# Antibody variants against cysteine synthase

The target is cysteine synthase from Bacillales: MLSKWLTSLEENGVKVETVIEKTELVEGDILNGSVYVTSLTEDEEDKIDYISLLVLCEELDGEFSIIGKHSFQLVGGIRSKDGEIIPFEIIPDERWVCGKDEQLIFQTTVVFLDGVEIEEKGVITYSAME

The starting Fv, with heavy (HC) and light (LC) chains each numbered sequentially: VH: EVQLVQSGAEVKKPGASVKVSCKASGYTFTGYYMHWVRQAPGQGLEWIGGIDPKFGYTVYRRKFQGRVTMTADTSTSTVYMELSSLRSEDTAVYYCAREYGQSALDVWGQGTLVTVSS VL: DVQVTQSPSSLSASVGDRVTITCRSSQSGNKGIKNDDLSWYLHKPGKAPQLLIYETSNRASGVPDRFSGSGSGTDFTLTISSLQPEDFATYYCMQDILGVKTFGQGTKVEIK

Folding the sequences together gives this model.
Amino acid sequence: MLSKWLTSLEENGVKVETVIEKTELVEGDILNGSVYVTSLTEDEEDKIDYISLLVLCEELDGEFSIIGKHSFQLVGGIRSKDGEIIPFEIIPDERWVCGKDEQLIFQTTVVFLDGVEIEEKGVITYSAME
Amino acid sequence: EVQLVQSGAEVKKPGASVKVSCKASGYTFTGYYMHWVRQAPGQGLEWIGGIDPKFGYTVYRRKFQGRVTMTADTSTSTVYMELSSLRSEDTAVYYCAREYGQSALDVWGQGTLVTVSS
Amino acid sequence: DVQVTQSPSSLSASVGDRVTITCRSSQSGNKGIKNDDLSWYLHKPGKAPQLLIYETSNRASGVPDRFSGSGSGTDFTLTISSLQPEDFATYYCMQDILGVKTFGQGTKVEIK
Repeated sequence: MLSKWLTSLEENGVKVETVIEKTELVEGDILNGSVYVTSLTEDEEDKIDYISLLVLCEELDGEFSIIGKHSFQLVGGIRSKDGEIIPFEIIPDERWVCGKDEQLIFQTTVVFLDGVEIEEKGVITYSAME
Repeated sequence: EVQLVQSGAEVKKPGASVKVSCKASGYTFTGYYMHWVRQAPGQGLEWIGGIDPKFGYTVYRRKFQGRVTMTADTSTSTVYMELSSLRSEDTAVYYCAREYGQSALDVWGQGTLVTVSS
Repeated sequence: DVQVTQSPSSLSASVGDRVTITCRSSQSGNKGIKNDDLSWYLHKPGKAPQLLIYETSNRASGVPDRFSGSGSGTDFTLTISSLQPEDFATYYCMQDILGVKTFGQGTKVEIK
């Protein structure tokens, strides 16, 4: 089994977790995963505006550059106590090879209807084939 | 050559719906978000929303949420935007545009005029 | 909601003039992220908009080097170093925050 829990967020009575199939990718791979959204309360009111999945390069100065982005709104809301499962694919390109001593980062950001933003990061790797 | 070709002009009455199509060619259709932007007479550009054509996931600007539906047909490389409950202020030229790189809209369709009048 | 305001709303200029357009956003881009997702577009009546600048300062393919962009945070600038006859148009900035896009209201550049 190669799937990894990469990020986990809790806020406003919801939990958002990102699972990817593998964290160590090589040229030709696709980043496959799923976002799991679970309501932690019996409140049926939708609270999430949208979710954004980012691929970042962490540079030596500690700043990040976005190299991939996927944003979406939940269809039908988060009304199941079993949660919602949202599969995704992100296709790498040459920008995913960060510079020497830089890190490739996956970030899940949740934007709530009240304007609150929360995020969590996990490390992934991507190697060019030689 | 990357191209986006839109359906022809539409004339609609208030309360009706309109569905505009945008056919893509020259690139991997499912690899890029597609967006819709409109311009009403005498007004600036206004972003309506975007769609991931592979999974059908959408993000809409809040003012359009509930009235707009975007869909994609991967077999024809075509994105659709349907706007319902039309009002006269929805009269505009509607553009599709491909998102590339760092969120810029690099290729645009030719535009579709939608006129809403009694 | 993010608001994006351009200045000026319109201007008159002659061929050869240096033109500067500013774009201000009510919100900084993504926190801790170096590349601001601000782009600039040119739009002429009867034509589709055309991308000029992406990521604040990068020219799109085929865009002449008289066009340049700069700025950070909430304040951004498009500069045309020597205005040409084909540059009379309306210019828009657009800010992308986490996939949600907001255009400025536009700046019309007219011949004097």

All structures and binding outcomes here are computed predictions, untested by experiment.

## Step 1: HC S103->H, LC I33->M and LC D96->W

Together, these mutations make predicted binding far weaker. In the starting design, LC D96 forms a salt bridge with target K69, HC S103 grazes that lysine, and LC I33 rests on target L56, F64 and I66. The variant cannot be placed reliably on the target. Replacing the lysine's acidic partner with a bulky ring is a plausible cause, though not an isolated one.

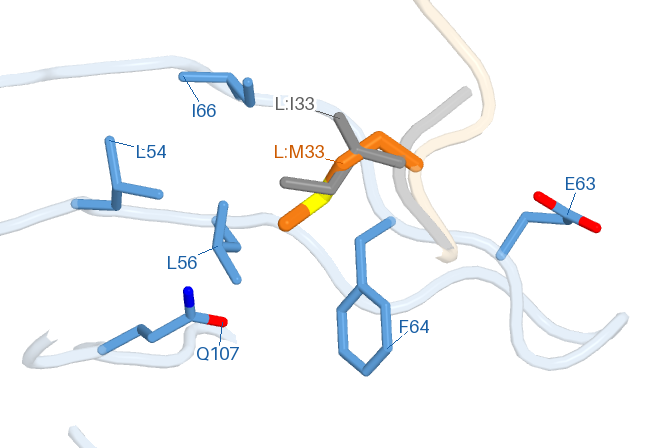
LC I33->M, with the old side chain gray, the new one orange, and target residues including L56, F64 and I66 blue. These views use one predicted model apiece and draw its polar contacts as dashes; the discussion ignores those that don't recur across predictions.

## Step 2: HC Q102->L

Predicted binding is stronger with HC Q102->L. In CDR-H3, the glutamine lies against target I66 and I67 and hydrogen-bonds to the I66 backbone. Leucine gives up that bond, keeps both isoleucine contacts and reaches target R95, suggesting that this patch prefers a nonpolar partner. The variant becomes the best design so far.

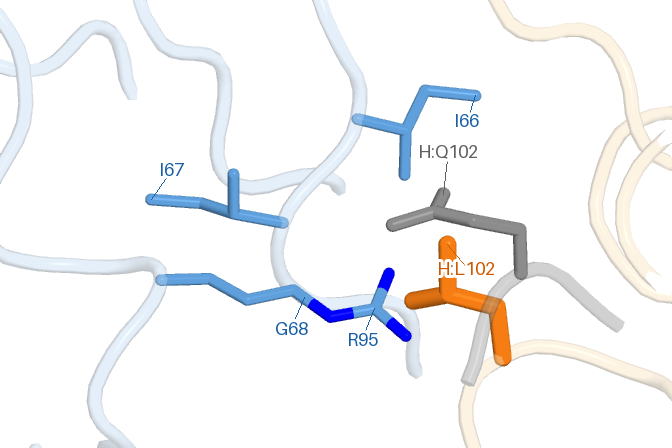
HC Q102->L beside target I66, I67, G68 and R95.

## Step 3: LC E55->N

LC E55->N weakens predicted binding. The CDR-L2 glutamate forms a salt bridge with target R95, whereas the shorter, neutral asparagine makes no lasting contact. The lost charge pair probably explains the decline, and glutamate stays.

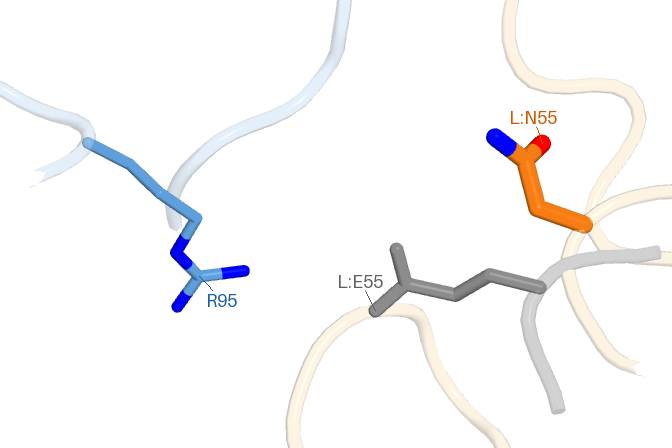
LC E55->N near target R95.

## Step 4: HC A104->G, LC N30->S and LC G32->R

This combination gives stronger predicted binding. Neither HC 104 nor LC 30 holds a steady target contact before or after, and LC R32 keeps the glycine's backbone hydrogen bond with target F64. Elsewhere, LC K34 gains a salt bridge with target E59 and LC D37 settles against target K69, while HC L102 leaves target R95. The benefit may come from a shift in the loops, but no single mutation can be credited. All three are carried forward.

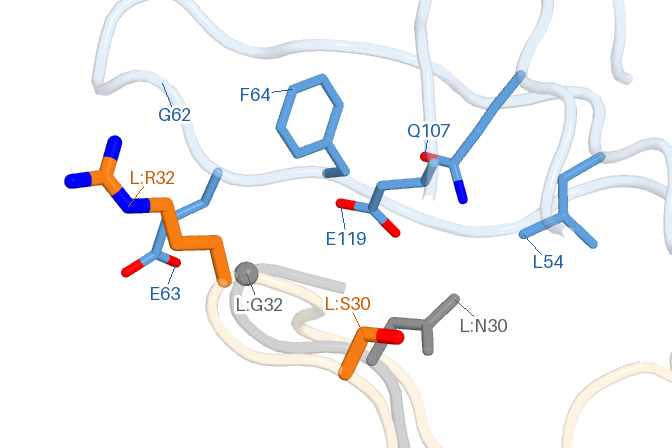
LC G32->R and LC N30->S with target residues including G62, E63 and F64.

## Step 5: LC L98->Y

With LC L98->Y, predicted binding is weaker. This CDR-L3 leucine sits on a strand surface formed by target Y50, S52, L54 and T109, and its backbone hydrogen-bonds to target S71. Tyrosine preserves all of this, so the contacts do not explain the decline. Its larger ring may fit less comfortably.

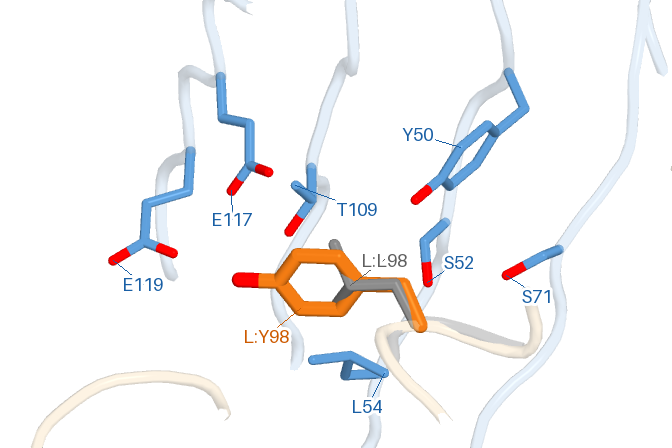
LC L98->Y among target Y50, S52, L54, S71 and T109.

## Step 6: HC Y100->A, HC G101->L and LC N35->V

Predicted binding is weaker with these three mutations. HC A100 lacks the tyrosine's hydrogen bond to target D93. LC V35 only brushes target F64, whereas the asparagine lies against target S65 and I66 and bonds to the I66 backbone. HC L101 adds a backbone hydrogen bond to target R95, but its neighbor HC L102 leaves target I66 and I67. The losses appear to outweigh the gains.

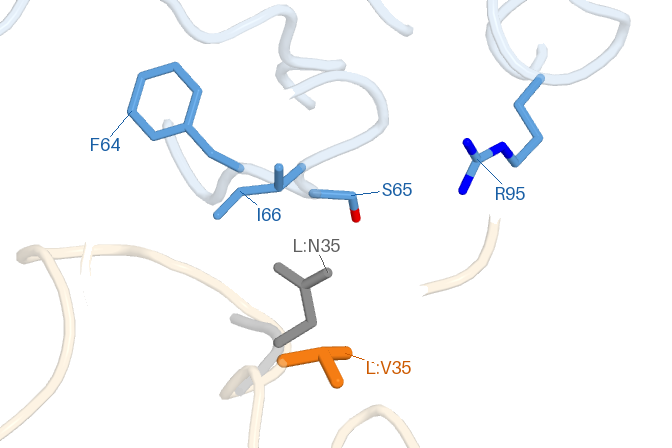
LC N35->V beside target F64, S65, I66 and R95.

## Step 7: LC D37->N

The mutation LC D37->N leaves predicted binding weaker. The CDR-L1 aspartate forms a salt bridge with target K69, which the similarly sized asparagine hardly contacts. HC E99 pairs with the lysine instead, but the positive LC K101 also comes close to it. The likely cost is a poorer charge environment around target K69.

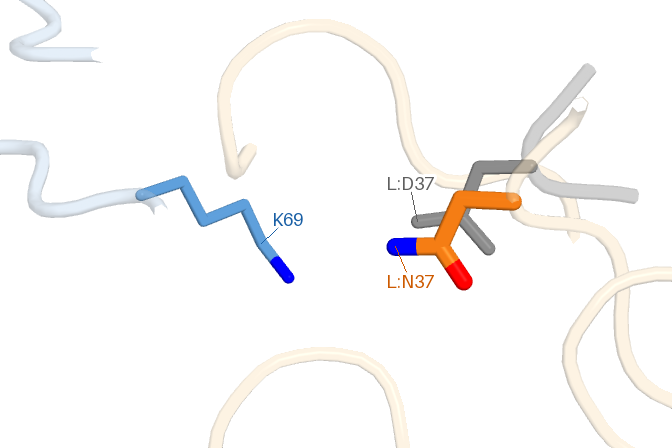
LC D37->N next to target K69.

## Step 8: LC Q27->Y, LC D96->T and LC G99->K

Predicted binding becomes far weaker with this set. Beforehand, LC Q27 grazes target E117, LC D96 pairs with target K69, and LC G99 lightly touches target K69 and S71. The variant has no dependable modelled pose. Removing an acid and adding a lysine beside target K69 could create repulsion, although the separate effects are unknown.

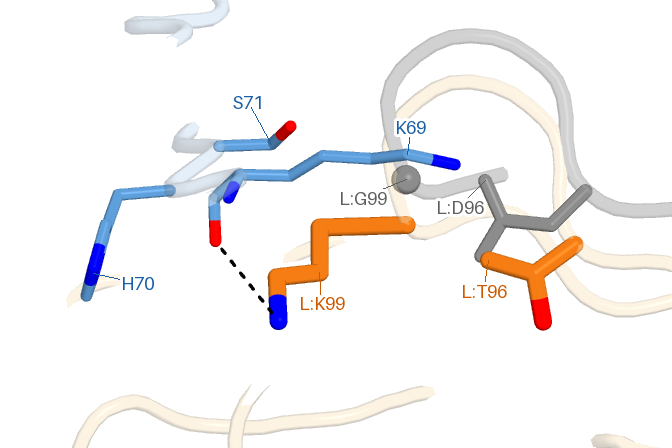
LC G99->K and LC D96->T near target K69, H70 and S71.

## Step 9: HC Y100->F, LC S30->T and LC L98->Q

These mutations weaken predicted binding. Lacking the tyrosine hydroxyl, HC F100 cannot hydrogen-bond to target D93. The polar LC Q98 keeps most of the leucine's contacts but loses target Y50, and LC 30 still has no steady partner. Either loss could contribute.

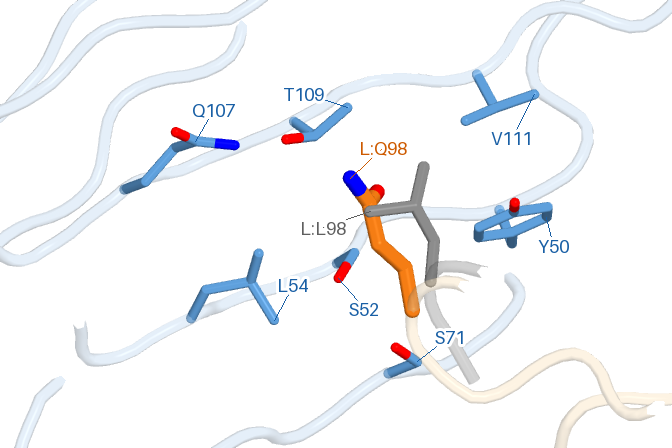
LC L98->Q with target residues including Y50, S52, L54 and T109.

## Step 10: LC I97->L

Predicted binding is essentially unchanged by LC I97->L. Isoleucine only skims target Y50, and leucine skims target Y50 and K69. This marginal position seems indifferent to the choice of isomer, and the best design so far keeps isoleucine.

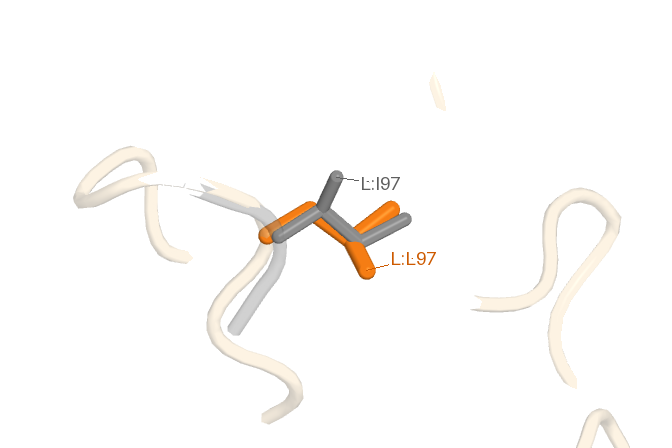
LC I97->L, with no target residue near enough to be drawn.

## Step 11: HC L102->F

HC L102->F makes predicted binding far weaker. Leucine here contacts target I66, I67 and K69, and phenylalanine extends this to G68 and R95. Meanwhile, LC D37 loses its packing against target K69. The ring may crowd the lysine's surroundings: touching more of the target need not mean fitting it better.

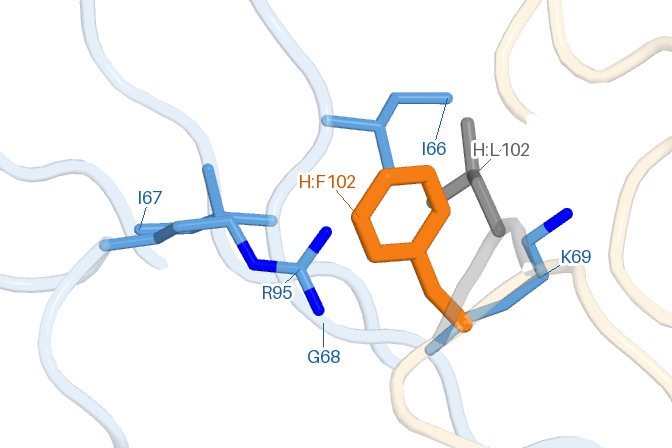
HC L102->F beside target I66, I67, G68, K69 and R95.

## Step 12: LC S30->N, LC D37->L and LC K101->Q

With these mutations, predicted binding stays about level. LC L37 loses the salt bridge to target K69 but rests against both that lysine and target I66, while HC E99 supplies another salt bridge. LC 30 and LC 101 have no steady target contact in either form. The added packing, or removal of the positive LC K101, may offset a charge loss that is costly in step 7. The set is not carried forward.

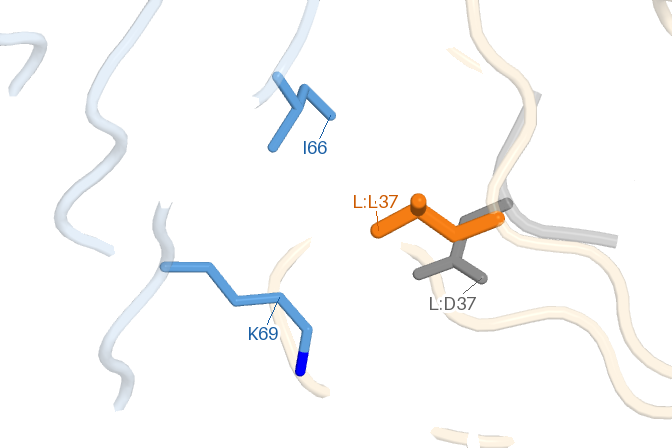
LC D37->L beside target I66 and K69.

## Step 13: LC L98->H

Weaker predicted binding follows LC L98->H. Histidine adds a hydrogen bond to target S52 but loses the leucine's contact with target L54. LC D37 also packs less closely against target K69, and the like-charged LC K101 approaches that lysine. The new polar bond apparently cannot replace leucine's fit.

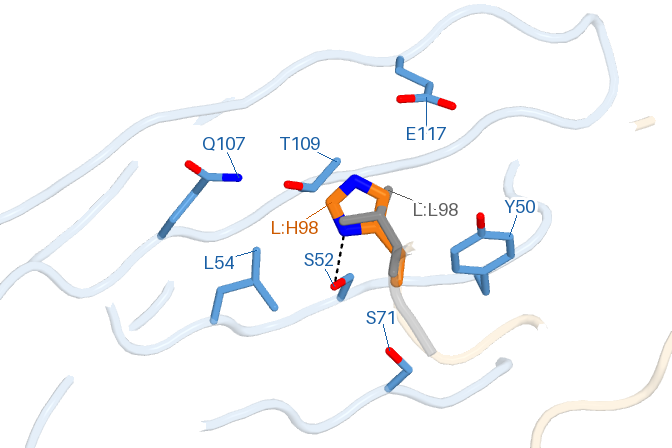
LC L98->H among target Y50, S52, L54 and T109.

## Step 14: LC S30->G

LC S30->G strengthens predicted binding. Neither residue contacts the target steadily, and LC I33 loses its contact with target F64, so the contacts offer no explanation. Glycine may let CDR-L1 adopt a more favorable backbone shape. This variant becomes the best design so far.

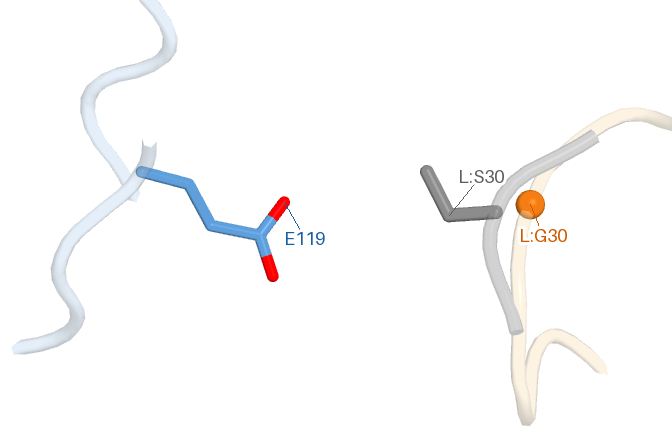
LC S30->G with target E119.

## Step 15: HC F55->N, LC R32->N and LC I33->R

Predicted binding is far weaker for this trio. In CDR-H2, HC F55 covers target P87, F88 and E89, a patch that asparagine fails to engage. LC N32 rests on target F64 but lacks the arginine's hydrogen bonds to the backbone of target D61 and G62. LC R33 still contacts target I66, now bringing a charge to a nonpolar residue. Lost aromatic packing is a plausible contributor, but any of the three may matter.

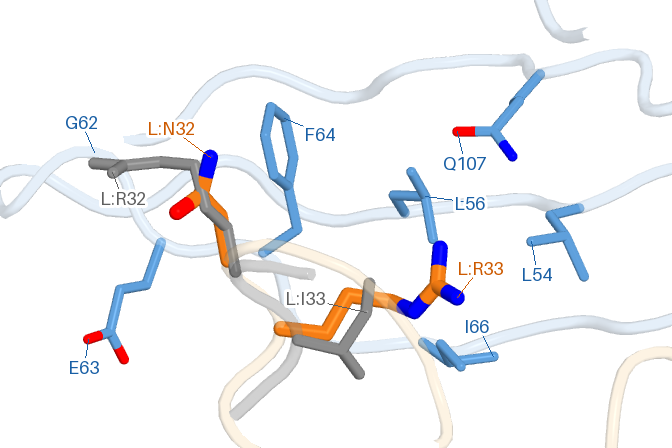
LC R32->N and LC I33->R near target G62, E63, F64 and I66.

## Step 16: LC N35->G

On its own, LC N35->G makes predicted binding far weaker. Glycine loses the asparagine's packing against target S65 and I66 and its hydrogen bond to the I66 backbone. The bond between HC Y100 and target D93 also disappears, suggesting that the asparagine both grips the strand and helps position neighboring loops.

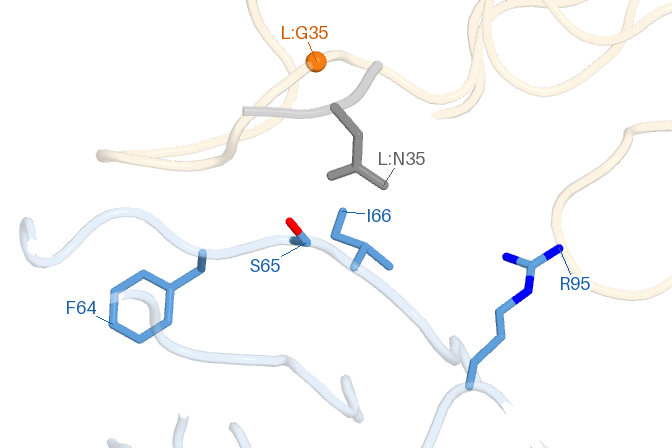
LC N35->G beside target F64, S65, I66 and R95.

## Step 17: HC L102->I

Predicted binding is weaker after HC L102->I. Leucine lies against target I66 and I67, whereas isoleucine contacts I66 and K69. Packing is also lost between HC V59 and target S71 and F72, and between LC D37 and target K69. Since the isomers match in size, branching nearer the backbone probably spoils the fit.

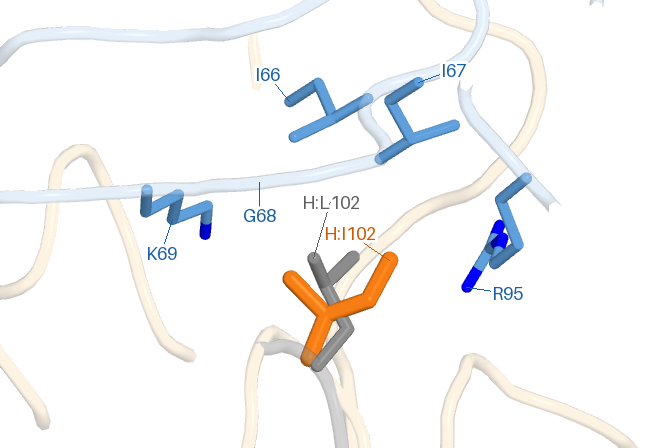
HC L102->I beside target I66, I67, G68, K69 and R95.

## The best design and what the target favors

The best design overall comes from step 14 and carries HC Q102->L, HC A104->G, LC N30->G and LC G32->R relative to the start. Its predicted binding is far stronger, and its interface is modelled with confidence.

Its sequence: VH: EVQLVQSGAEVKKPGASVKVSCKASGYTFTGYYMHWVRQAPGQGLEWIGGIDPKFGYTVYRRKFQGRVTMTADTSTSTVYMELSSLRSEDTAVYYCAREYGLSGLDVWGQGTLVTVSS VL: DVQVTQSPSSLSASVGDRVTITCRSSQSGGKRIKNDDLSWYLHKPGKAPQLLIYETSNRASGVPDRFSGSGSGTDFTLTISSLQPEDFATYYCMQDILGVKTFGQGTKVEIK

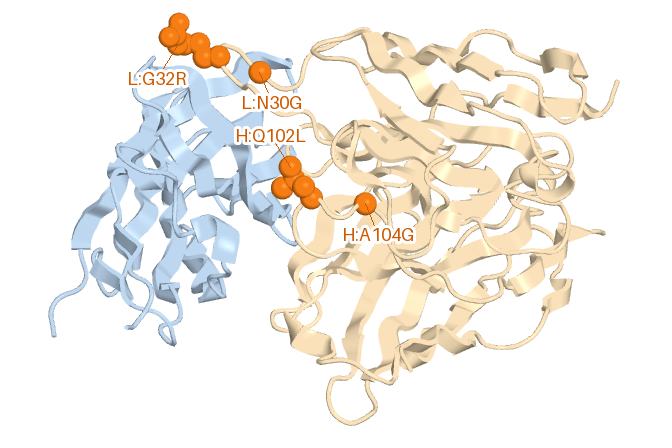
The whole final complex, with the target pale blue, the binder pale orange and side chains that differ from the start as orange spheres.

The predictions favor aliphatic side chains of a particular shape at two sites. Against target I66 and I67, leucine at HC 102 outperforms glutamine, isoleucine and phenylalanine. On target Y50, S52, L54 and T109, leucine at LC 98 outperforms tyrosine and histidine.

They also favor matched polar partners: LC N35 for the target I66 backbone, acidic LC D37 and D96 around target K69, and LC E55 opposite target R95. The case for LC D96 rests on combined mutations, as does that for the HC Y100 hydroxyl at target D93 and the HC F55 ring on target P87 to E89. In CDR-L1, glycine is preferred to serine at LC 30, while LC R32 and K34 hold target F64 through backbone hydrogen bonds. HC Y57, T58, V59, Y60 and R62 add modelled contacts whose importance is untested.

The changes to avoid, by these predictions, are rings at either leucine site, removal of the LC N35 side chain, and loss of an acid facing target K69 or R95 without compensation.